Researcher: How does the starting design, a nanobody against an Hpt domain-containing protein from Parvularcula, sit on its target?

Target sequence: MTDQAIDFDHLDRYVAGDAALRDEVLTIFEGQVARCLRLLNPEGPNEEWRSIAHALKGASRGIGAWTVGAYCERAEKMTGTDEDVFEVRVALKEQIQSSVDEALTAIRELRRTA

Starting nanobody: EVQLVESGGGLVQAGDSLRLSCTASGRIYSYAAVAWFRQAPGKEREFVSVIEVLLDSTDYADSVRGRFSISADSAKNTVYLQMNSLKPEDTAVYYCAVARLAGGRLSRGPEHYDHWGQGTQVTVSS

Predicted structure:
């Protein structure tokens, strides 16, 4: 349970056990993360970076993708003019992408085992 | 290819402290996790502690919780294991290991770690 890419107990409570609603929420999540990851630019302005990281955080926590949310929360705070900001943003985007991929795999497995 | 160098091992008495260091050839924050494992003669390699570098979050094996502390210094590209109240049971070769990508599946299992150091011997006499 603690190692899962998605906390399905949380997700089931969120959709009140409605499998059709669960599938709809997961489909919305898939679209949101794909769009946000395309726009998440480590070289971009602070406000744009922060806004996209914030959106990813919210989408991820909504479905119980807690690890994605944790990296996004850290990313949301990586603003400023420090020399390391861009390098840390690159590392954070890699971790966000990887943890999103694990969440997407979990969604595919859920739909396959119905 | 990343290289990891452990240091700080040695021979100490029960109750003493040691601090181990793990220095990486690449930037330490490029990794999801840096972990310490240990292997006593005739035993399997066992998990000791891990730090998720970008999140600054930690986990410990029950046998060391409260006695050992893991930390990272990104400026020095180094992860430390502070070992207090050492016991003869802590005698082992200590290994540093890294996992590049987390994927939400970081675990205490050694199979999840991509690269390993050569190890540093810690010997605790009674």
């Amino acid at each position: 349970m603690t190692d899962q890419a998605i906390d399905f107990d949380h997700l089931d409570r969120y959709v009140a056990g409605d499998a059709a609603l669960r599938d709809e929420v997961l489909t919305i999540f898939e679209g949101q993360v794909a769009r946000c990851l395309r726009l998440l630019n480590p070289e971009g302005p602070n406000e744009e970076w922060r806004s996209i990281a914030h959106a990813l955080k919210g989408a991820s926590r909504g479905i119980g993708a807690w690890t994605v949310g944790a990296y996004c929360e850290r990313a949301e705070k990586m603003t400023g003019t420090d020399e390391d900001v861009f390098e840390v943003r690159v590392a954070l985007k890699e971790q966000i992408q990887s943890s999103v991929d694990e969440a997407l795999t979990a969604i595919r497995e859920l739909r396959r085992t119905a | 290819e990343v290289q990891l160098v452990e240091s700080g091992g040695g021979l100490v008495q029960a109750g003493d402290s040691l601090r181990l260091s793990c220095t990486a050839s690449g930037r330490i924050y490029s990794y999801a996790a840096v972990a310490w494992f240990r292997q006593a003669p005739g035993k399997e390699r066992e998990f000791v502690s891990v730090i998720e570098v970008l999140l600054d979050s930690t986990d410990y094996a029950d046998s060391v919780r409260g006695r050992f502390s893991i930390s990272a210094d990104s400026a020095k590209n180094t992860v430390y294991l502070q070992m207090n109240s050492l016991k003869p049971e802590d005698t082992a070769v200590y290994y540093c290991a890294v996992a590049r990508l987390a994927g939400g599946r970081l675990s205490r299992g050694p199979e999840h770690y991509d690269h390993w150091g050569q190890g540093t011997q810690v010997t605790v006499s009674s």

Modeller: Every structure and binding effect here is a prediction, with nothing measured. Numbering runs sequentially along each chain, without an antibody scheme.

The nanobody lies against a helical surface. In CDR1, Arg27 forms a salt bridge with target Glu87, while Tyr29 hydrogen-bonds to that glutamate and packs against it and Val88. In CDR2, Leu54 rests on target Tyr71, Ala91 and Leu92, its backbone bonding to Arg74, and Leu55 covers target Ala70 and Tyr71. In CDR3, Arg100 pairs with target Glu94, Leu101 lies against target Ser98, and Ala102 meets target Tyr71. The backbones of Arg100 and Ala102 hydrogen-bond to target Gln95.

Researcher: True or false: Y29D/S30N/L55A is predicted to bind less tightly than the start.

Modeller: True, far less tightly. No reliable pose emerges, so the new contacts are unknown. Aspartate puts a negative charge where the tyrosine met target Glu87, and alanine shortens the side chain covering target Ala70 and Tyr71. Ser30 only grazed target Gln95. The blame cannot be divided among them.

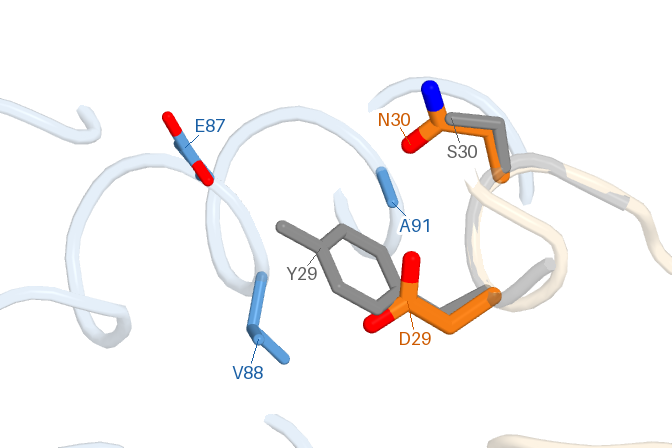
Y29D and S30N overlaid on the earlier pose near target Glu87, Val88 and Ala91, with old side chains gray, new ones orange and target residues blue. Dashes in these pictures mark polar contacts in a single prediction; the description keeps to bonds found in a majority of the models.

Researcher: What's the predicted effect of L54H on binding?

Modeller: Negative. Histidine keeps the packing on target Tyr71 and Leu92 and the backbone bond to Arg74, but loses Ala91. Binder Leu101 gains contact with target Glu94, yet a polar ring probably suits this greasy patch less well than leucine.

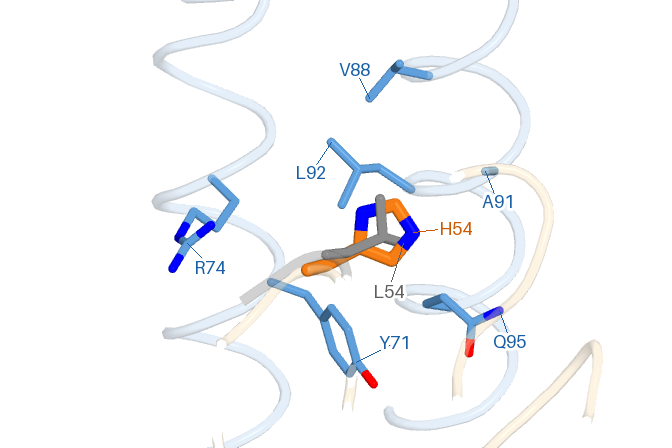
L54H beside target Tyr71, Arg74, Ala91 and Leu92.

Researcher: Does L54Y compromise recognition of the target?

Modeller: Yes, severely, in the prediction. Tyrosine retains target Ala91, Leu92 and the backbone bond to Arg74, but trades Tyr71 for Gln95. Binder Leu101 again reaches target Glu94. Both rings lose part of leucine's footprint, which suggests that shape matters here.

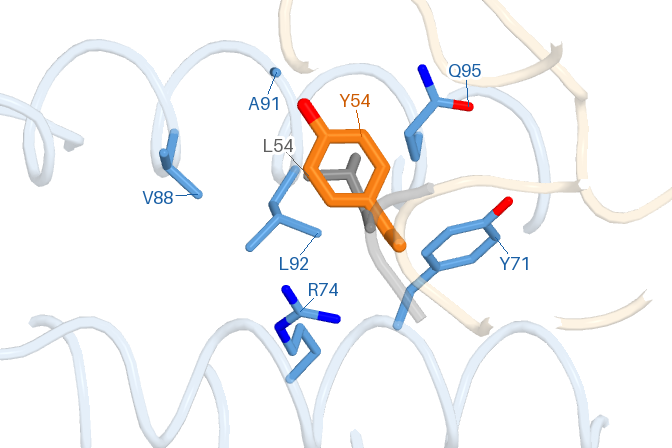
L54Y among target Tyr71, Ala91, Leu92 and Gln95.

Researcher: Would A32S/G103I/R105Q be a stronger or a weaker candidate?

Modeller: Much weaker, the prediction suggests, with no dependable pose. The original residues made only glancing contacts: Ala32 in CDR1 with target Tyr71 and Gln95, Gly103 with target Ser98, Ser99 and Glu102, and Arg105 with target Asp3 and Glu102. Those contacts don't explain so large a loss.

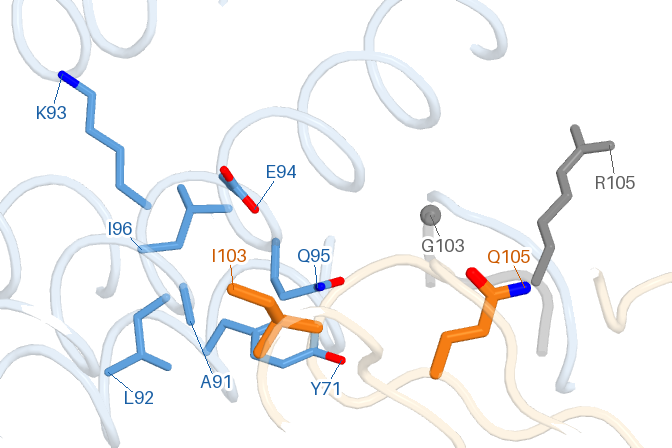
G103I and R105Q overlaid on the earlier pose, with target Tyr71, Glu94 and Gln95.

Researcher: Tag L55K/L101I as better, worse or a tie.

Modeller: Far worse, as modelled. Lysine still packs on target Ala70 and Tyr71, and isoleucine on target Ser98. The backbone bond to target Arg74 shifts from binder Leu54 to Val53. Positive charge near that arginine may be unwelcome, but neither mutation is isolated.

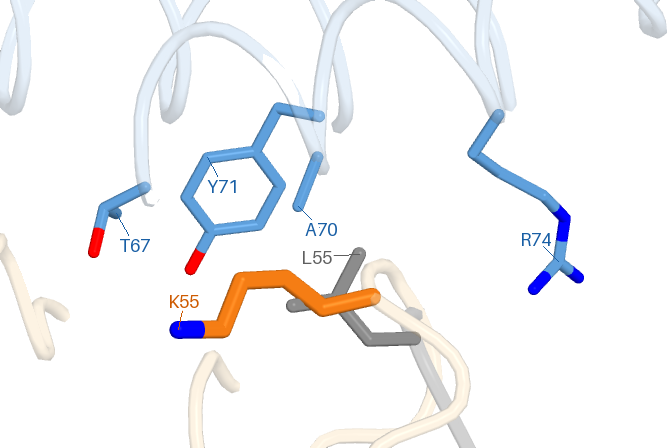
L55K beside target Ala70, Tyr71 and Arg74.

Researcher: True or false: L106P is predicted to bind less tightly than the start.

Modeller: False; it is expected to bind more tightly, and becomes the working design. Like the leucine, proline just brushes target Asp3, but binder Ala102 gains a backbone hydrogen bond to target Ser98. Proline restricts the backbone and may settle CDR3 into a useful shape.

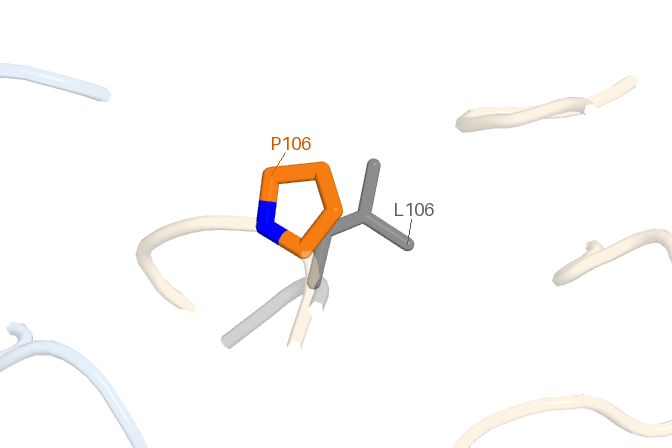
L106P, with no target residue close enough to be drawn.

Researcher: How does A32G/L101I/G109I affect predicted binding?

Modeller: Negatively, and strongly so. Gly32 loses alanine's light touch on target Tyr71, Ile101 packs on target Glu94 as well as Ser98, and position 109 still has no lasting contact. Binder Glu52 gains packing and a hydrogen bond with target Tyr71, but Ala102 loses its packing there and its bond to target Ser98. That disturbance of CDR3 may be the cost.

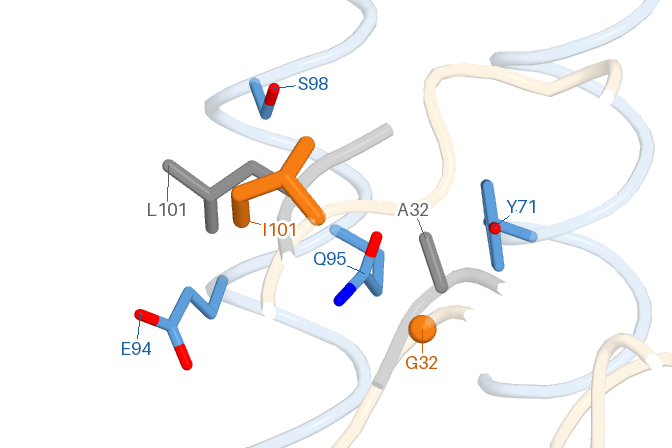
L101I and A32G near target Tyr71, Glu94, Gln95 and Ser98.

Researcher: Does L55F compromise recognition?

Modeller: Yes, predicted recognition suffers badly, and no trustworthy pose remains. Leucine fitted against target Ala70 and Tyr71. Phenylalanine is also hydrophobic, so this site probably needs leucine's particular size and shape.

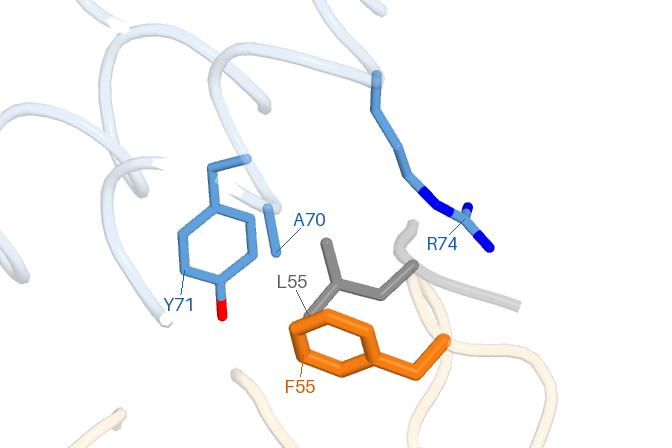
L55F beside target Ala70, Tyr71 and Arg74.

Researcher: Would A99L/G104S/S107L make a stronger or a weaker candidate?

Modeller: Stronger, by the prediction, so these CDR3 mutations join the working design. Gly104 only skimmed the target, whereas serine packs on target Gln4 and Ala5 and hydrogen-bonds to Glu102. Leu107 now grazes target Met1, Leu99 has no stable contact, and binder Tyr29 adds packing on target Ala91. The small, polar serine offers the clearest explanation, though the credit belongs to the set.

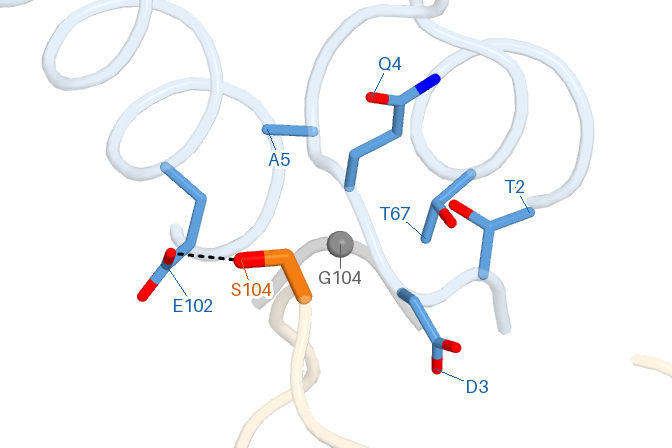
G104S near target Gln4, Ala5 and Glu102.

Researcher: Better, worse or a tie for R100K/H112S?

Modeller: A predicted tie, so neither is kept. Lysine gives up arginine's salt bridge with target Glu94 but preserves the backbone bond to Gln95. Position 112 has no persistent contact either way. The salt bridge appears dispensable.

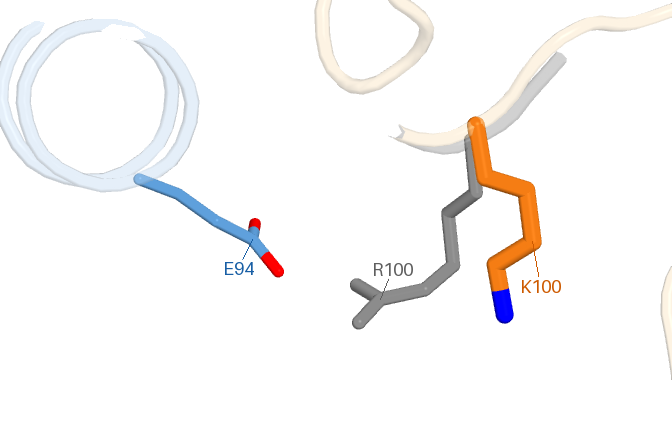
R100K beside target Glu94.

Researcher: True or false: Y29D/A102M is predicted to bind less tightly than the working design.

Modeller: True, it is expected to bind less tightly. Aspartate loses tyrosine's hydrogen bond and packing with target Glu87, and merely grazes Val88 and Ala91. Binder Arg27 moves its salt bridge from target Glu87 to Asp84. Met102 keeps alanine's backbone bonds and its contact with target Tyr71, but stops packing on Gln95. Losing the aromatic ring plausibly hurts, although methionine may contribute.

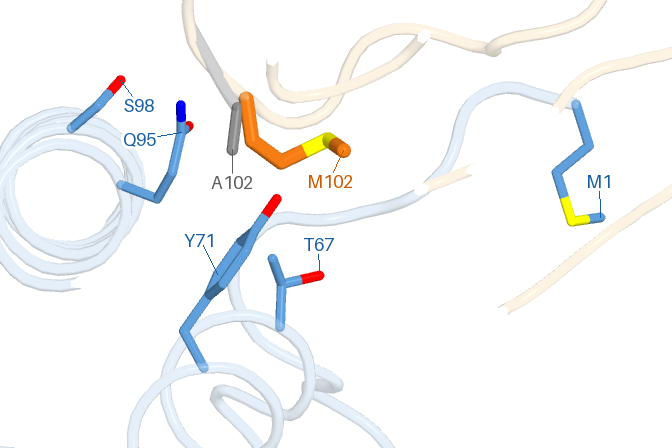
A102M near target Tyr71, Gln95 and Ser98.

Researcher: What's the predicted effect of S30N alone?

Modeller: Neutral, and it isn't carried forward. Serine and asparagine both just skim target Ala91 and Gln95. This hints that the earlier Y29D/S30N/L55A loss came from the other mutations.

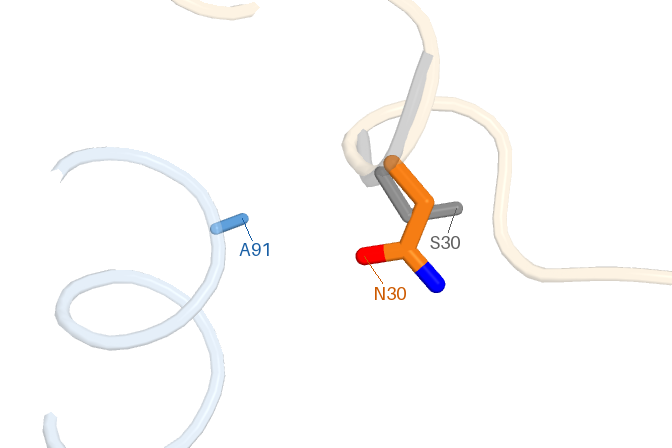
S30N beside target Ala91.

Researcher: Does P106R compromise recognition?

Modeller: No, modelled recognition is about the same, and proline stays. Arginine packs on target Asp3, which proline only brushed, while binder Ser104 loses its hydrogen bond to target Glu102. These may offset each other. Proline's rigidity is apparently not the only way to serve this position.

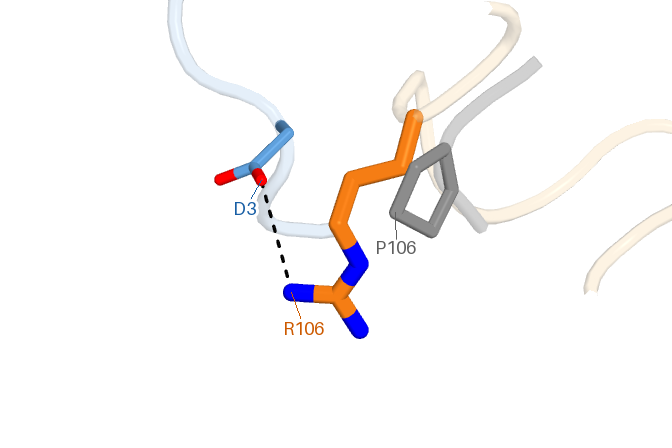
P106R beside target Asp3.

Researcher: Would G103R be a stronger or a weaker candidate?

Modeller: Neither; it looks equivalent in the prediction and isn't kept. Like glycine, arginine makes only marginal contact with target Thr2 and Glu102. Binder Ser104 gains a backbone bond to that glutamate, but Tyr29 loses packing on target Ala91, and Leu101 on target Glu94.

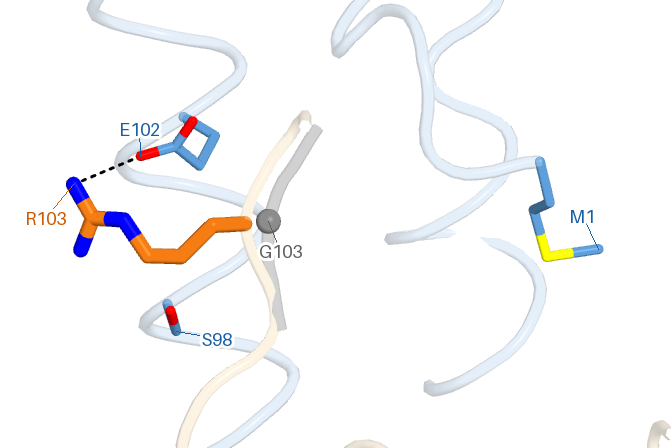
G103R near target Met1, Ser98 and Glu102.

Researcher: Which tag fits S30R/L54T: better, worse or tie?

Modeller: Worse, as computed. Arg30 turns a light contact with target Gln95 into a backbone hydrogen bond. Thr54 keeps the backbone bond to target Arg74 but loses leucine's packing on Tyr71, Ala91 and Leu92, and binder Tyr29 also slips off target Ala91. The shorter, polar threonine probably leaves that hydrophobic patch poorly covered.

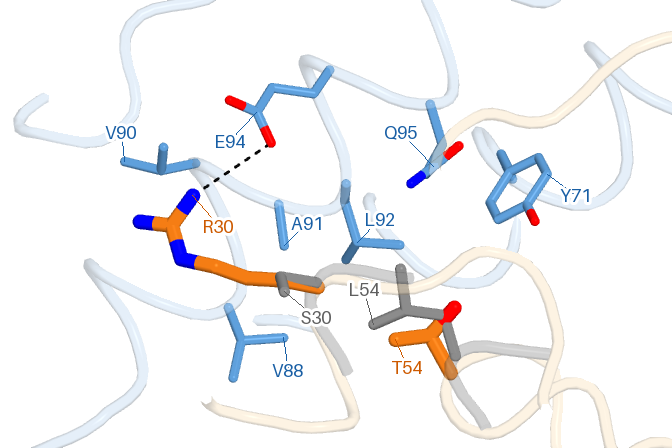
L54T and S30R near target Tyr71, Ala91, Leu92 and Gln95.

Researcher: True or false: A32H/L54T/L101H is predicted to bind less tightly than the working design.

Modeller: True, predicted binding falls. His32 packs and hydrogen-bonds with target Tyr71, which alanine only grazed. Thr54 contacts target Tyr71 and Arg74 but misses Ala91 and Leu92. His101 adds a hydrogen bond to target Ser98 while losing Glu94. Binder Val50, Glu52 and Asp59 gain packing on target Met1, but Ala102 loses target Tyr71 and its backbone bonds to Gln95 and Ser98. The new contacts seem a poor trade for these central ones.

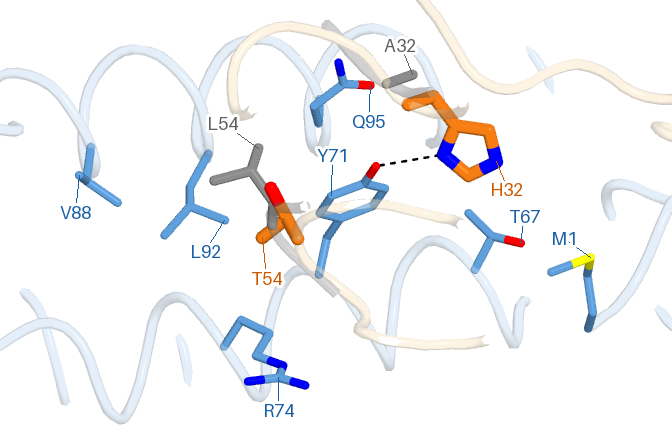
L54T and A32H near target Tyr71, Arg74, Leu92 and Gln95.

Researcher: What's the predicted effect of R100K/G103R?

Modeller: Positive, so both enter the working design. Lys100 again drops the salt bridge to target Glu94 and keeps the backbone bond to Gln95. Binder Leu101 also leaves that glutamate. Arg103 now hydrogen-bonds to target Ser98, which glycine did not, and binder Ser104 gains hydrogen bonds to target Ala5's backbone and, through its own backbone, to Glu102. Each mutation previously appeared in a tie, so together they may let CDR3 seat differently.

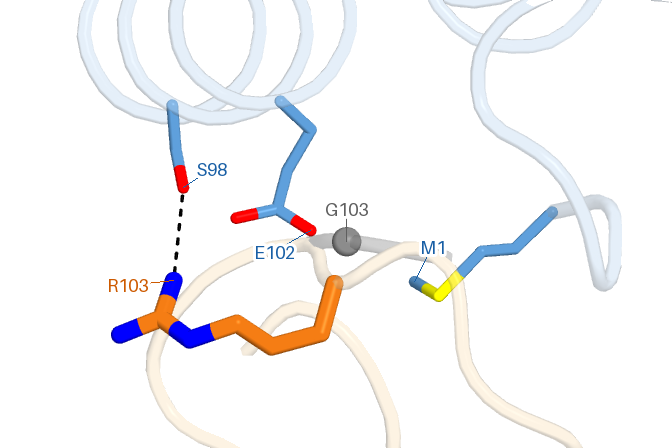
G103R near target Met1, Ser98 and Glu102.

Researcher: Does A32W/P106N compromise recognition?

Modeller: Yes, heavily, according to the prediction. Tryptophan packs and hydrogen-bonds with target Gln95, which alanine touched lightly, while asparagine loosens the packing proline now has on target Asp3. Binder Arg27 and Leu54 gain some packing. However, binder Ser30 loses a backbone bond to target Gln95, and Glu52 and Leu99 lose their hold on target Met1. The bulky ring may displace its neighbours, though asparagine could share the blame.

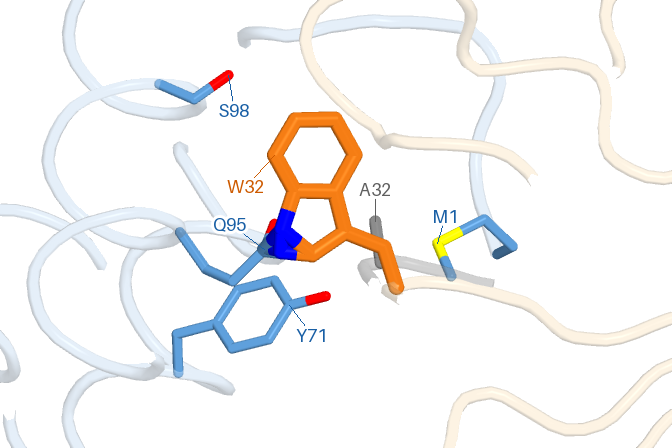
A32W among target Met1, Tyr71, Gln95 and Ser98.

Researcher: Would A32I be a stronger or a weaker candidate?

Modeller: Much weaker, as modelled. Isoleucine grazes target Tyr71 and Gln95, as alanine did, but no longer Met1. Binder Ser30, Glu52 and Leu99 lose the same contacts as with tryptophan. This mutation stands alone, suggesting that alanine's close fit lets the surrounding residues reach the target.

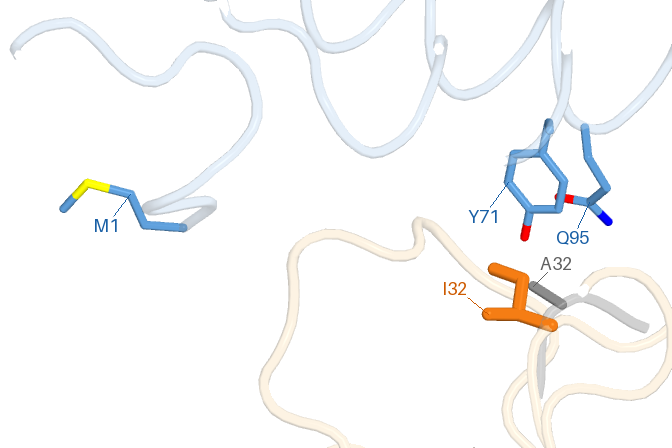
A32I among target Met1, Tyr71 and Gln95.

Researcher: Which design comes out best overall?

Modeller: The one carrying A99L/R100K/G103R/G104S/L106P/S107L, all in CDR3. It is predicted to bind far better than the start, with a confidently modelled interface.

Final nanobody: EVQLVESGGGLVQAGDSLRLSCTASGRIYSYAAVAWFRQAPGKEREFVSVIEVLLDSTDYADSVRGRFSISADSAKNTVYLQMNSLKPEDTAVYYCAVLKLARSRPLRGPEHYDHWGQGTQVTVSS

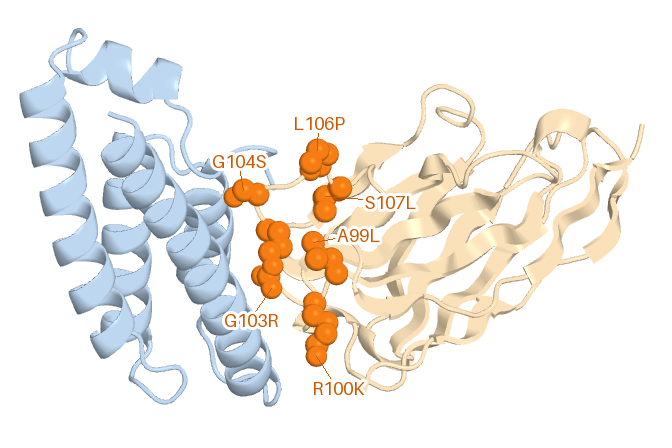
The final complex, with the target pale blue, the binder pale orange and side chains differing from the start as orange spheres.

Researcher: What does this target want from a binder?

Modeller: The predictions favor leucines at binder positions 54 and 55, covering target Ala70, Tyr71, Ala91 and Leu92. They also favor Arg27 and the aromatic Tyr29 at target Glu87. Small alanines suit positions 32 and 102, where every replacement came in a design that fared worse, though only A32I was isolated.

In CDR3, they favor backbone bonds from positions 100 and 102 to target Gln95 and Ser98, with Leu101 alongside and Lys100 paired with Arg103. A small polar Ser104 reaches target Ala5 and Glu102, Pro106 meets target Asp3, and Leu99 and Leu107 pack on target Met1. Binder positions 30 and 106 tolerate some change, and the salt bridge to target Glu94 seems optional.

They argue against rings at 54 or 55, bulk at 32 and probably an acid at 29, and against new contacts gained at the expense of Ala102's backbone bonds.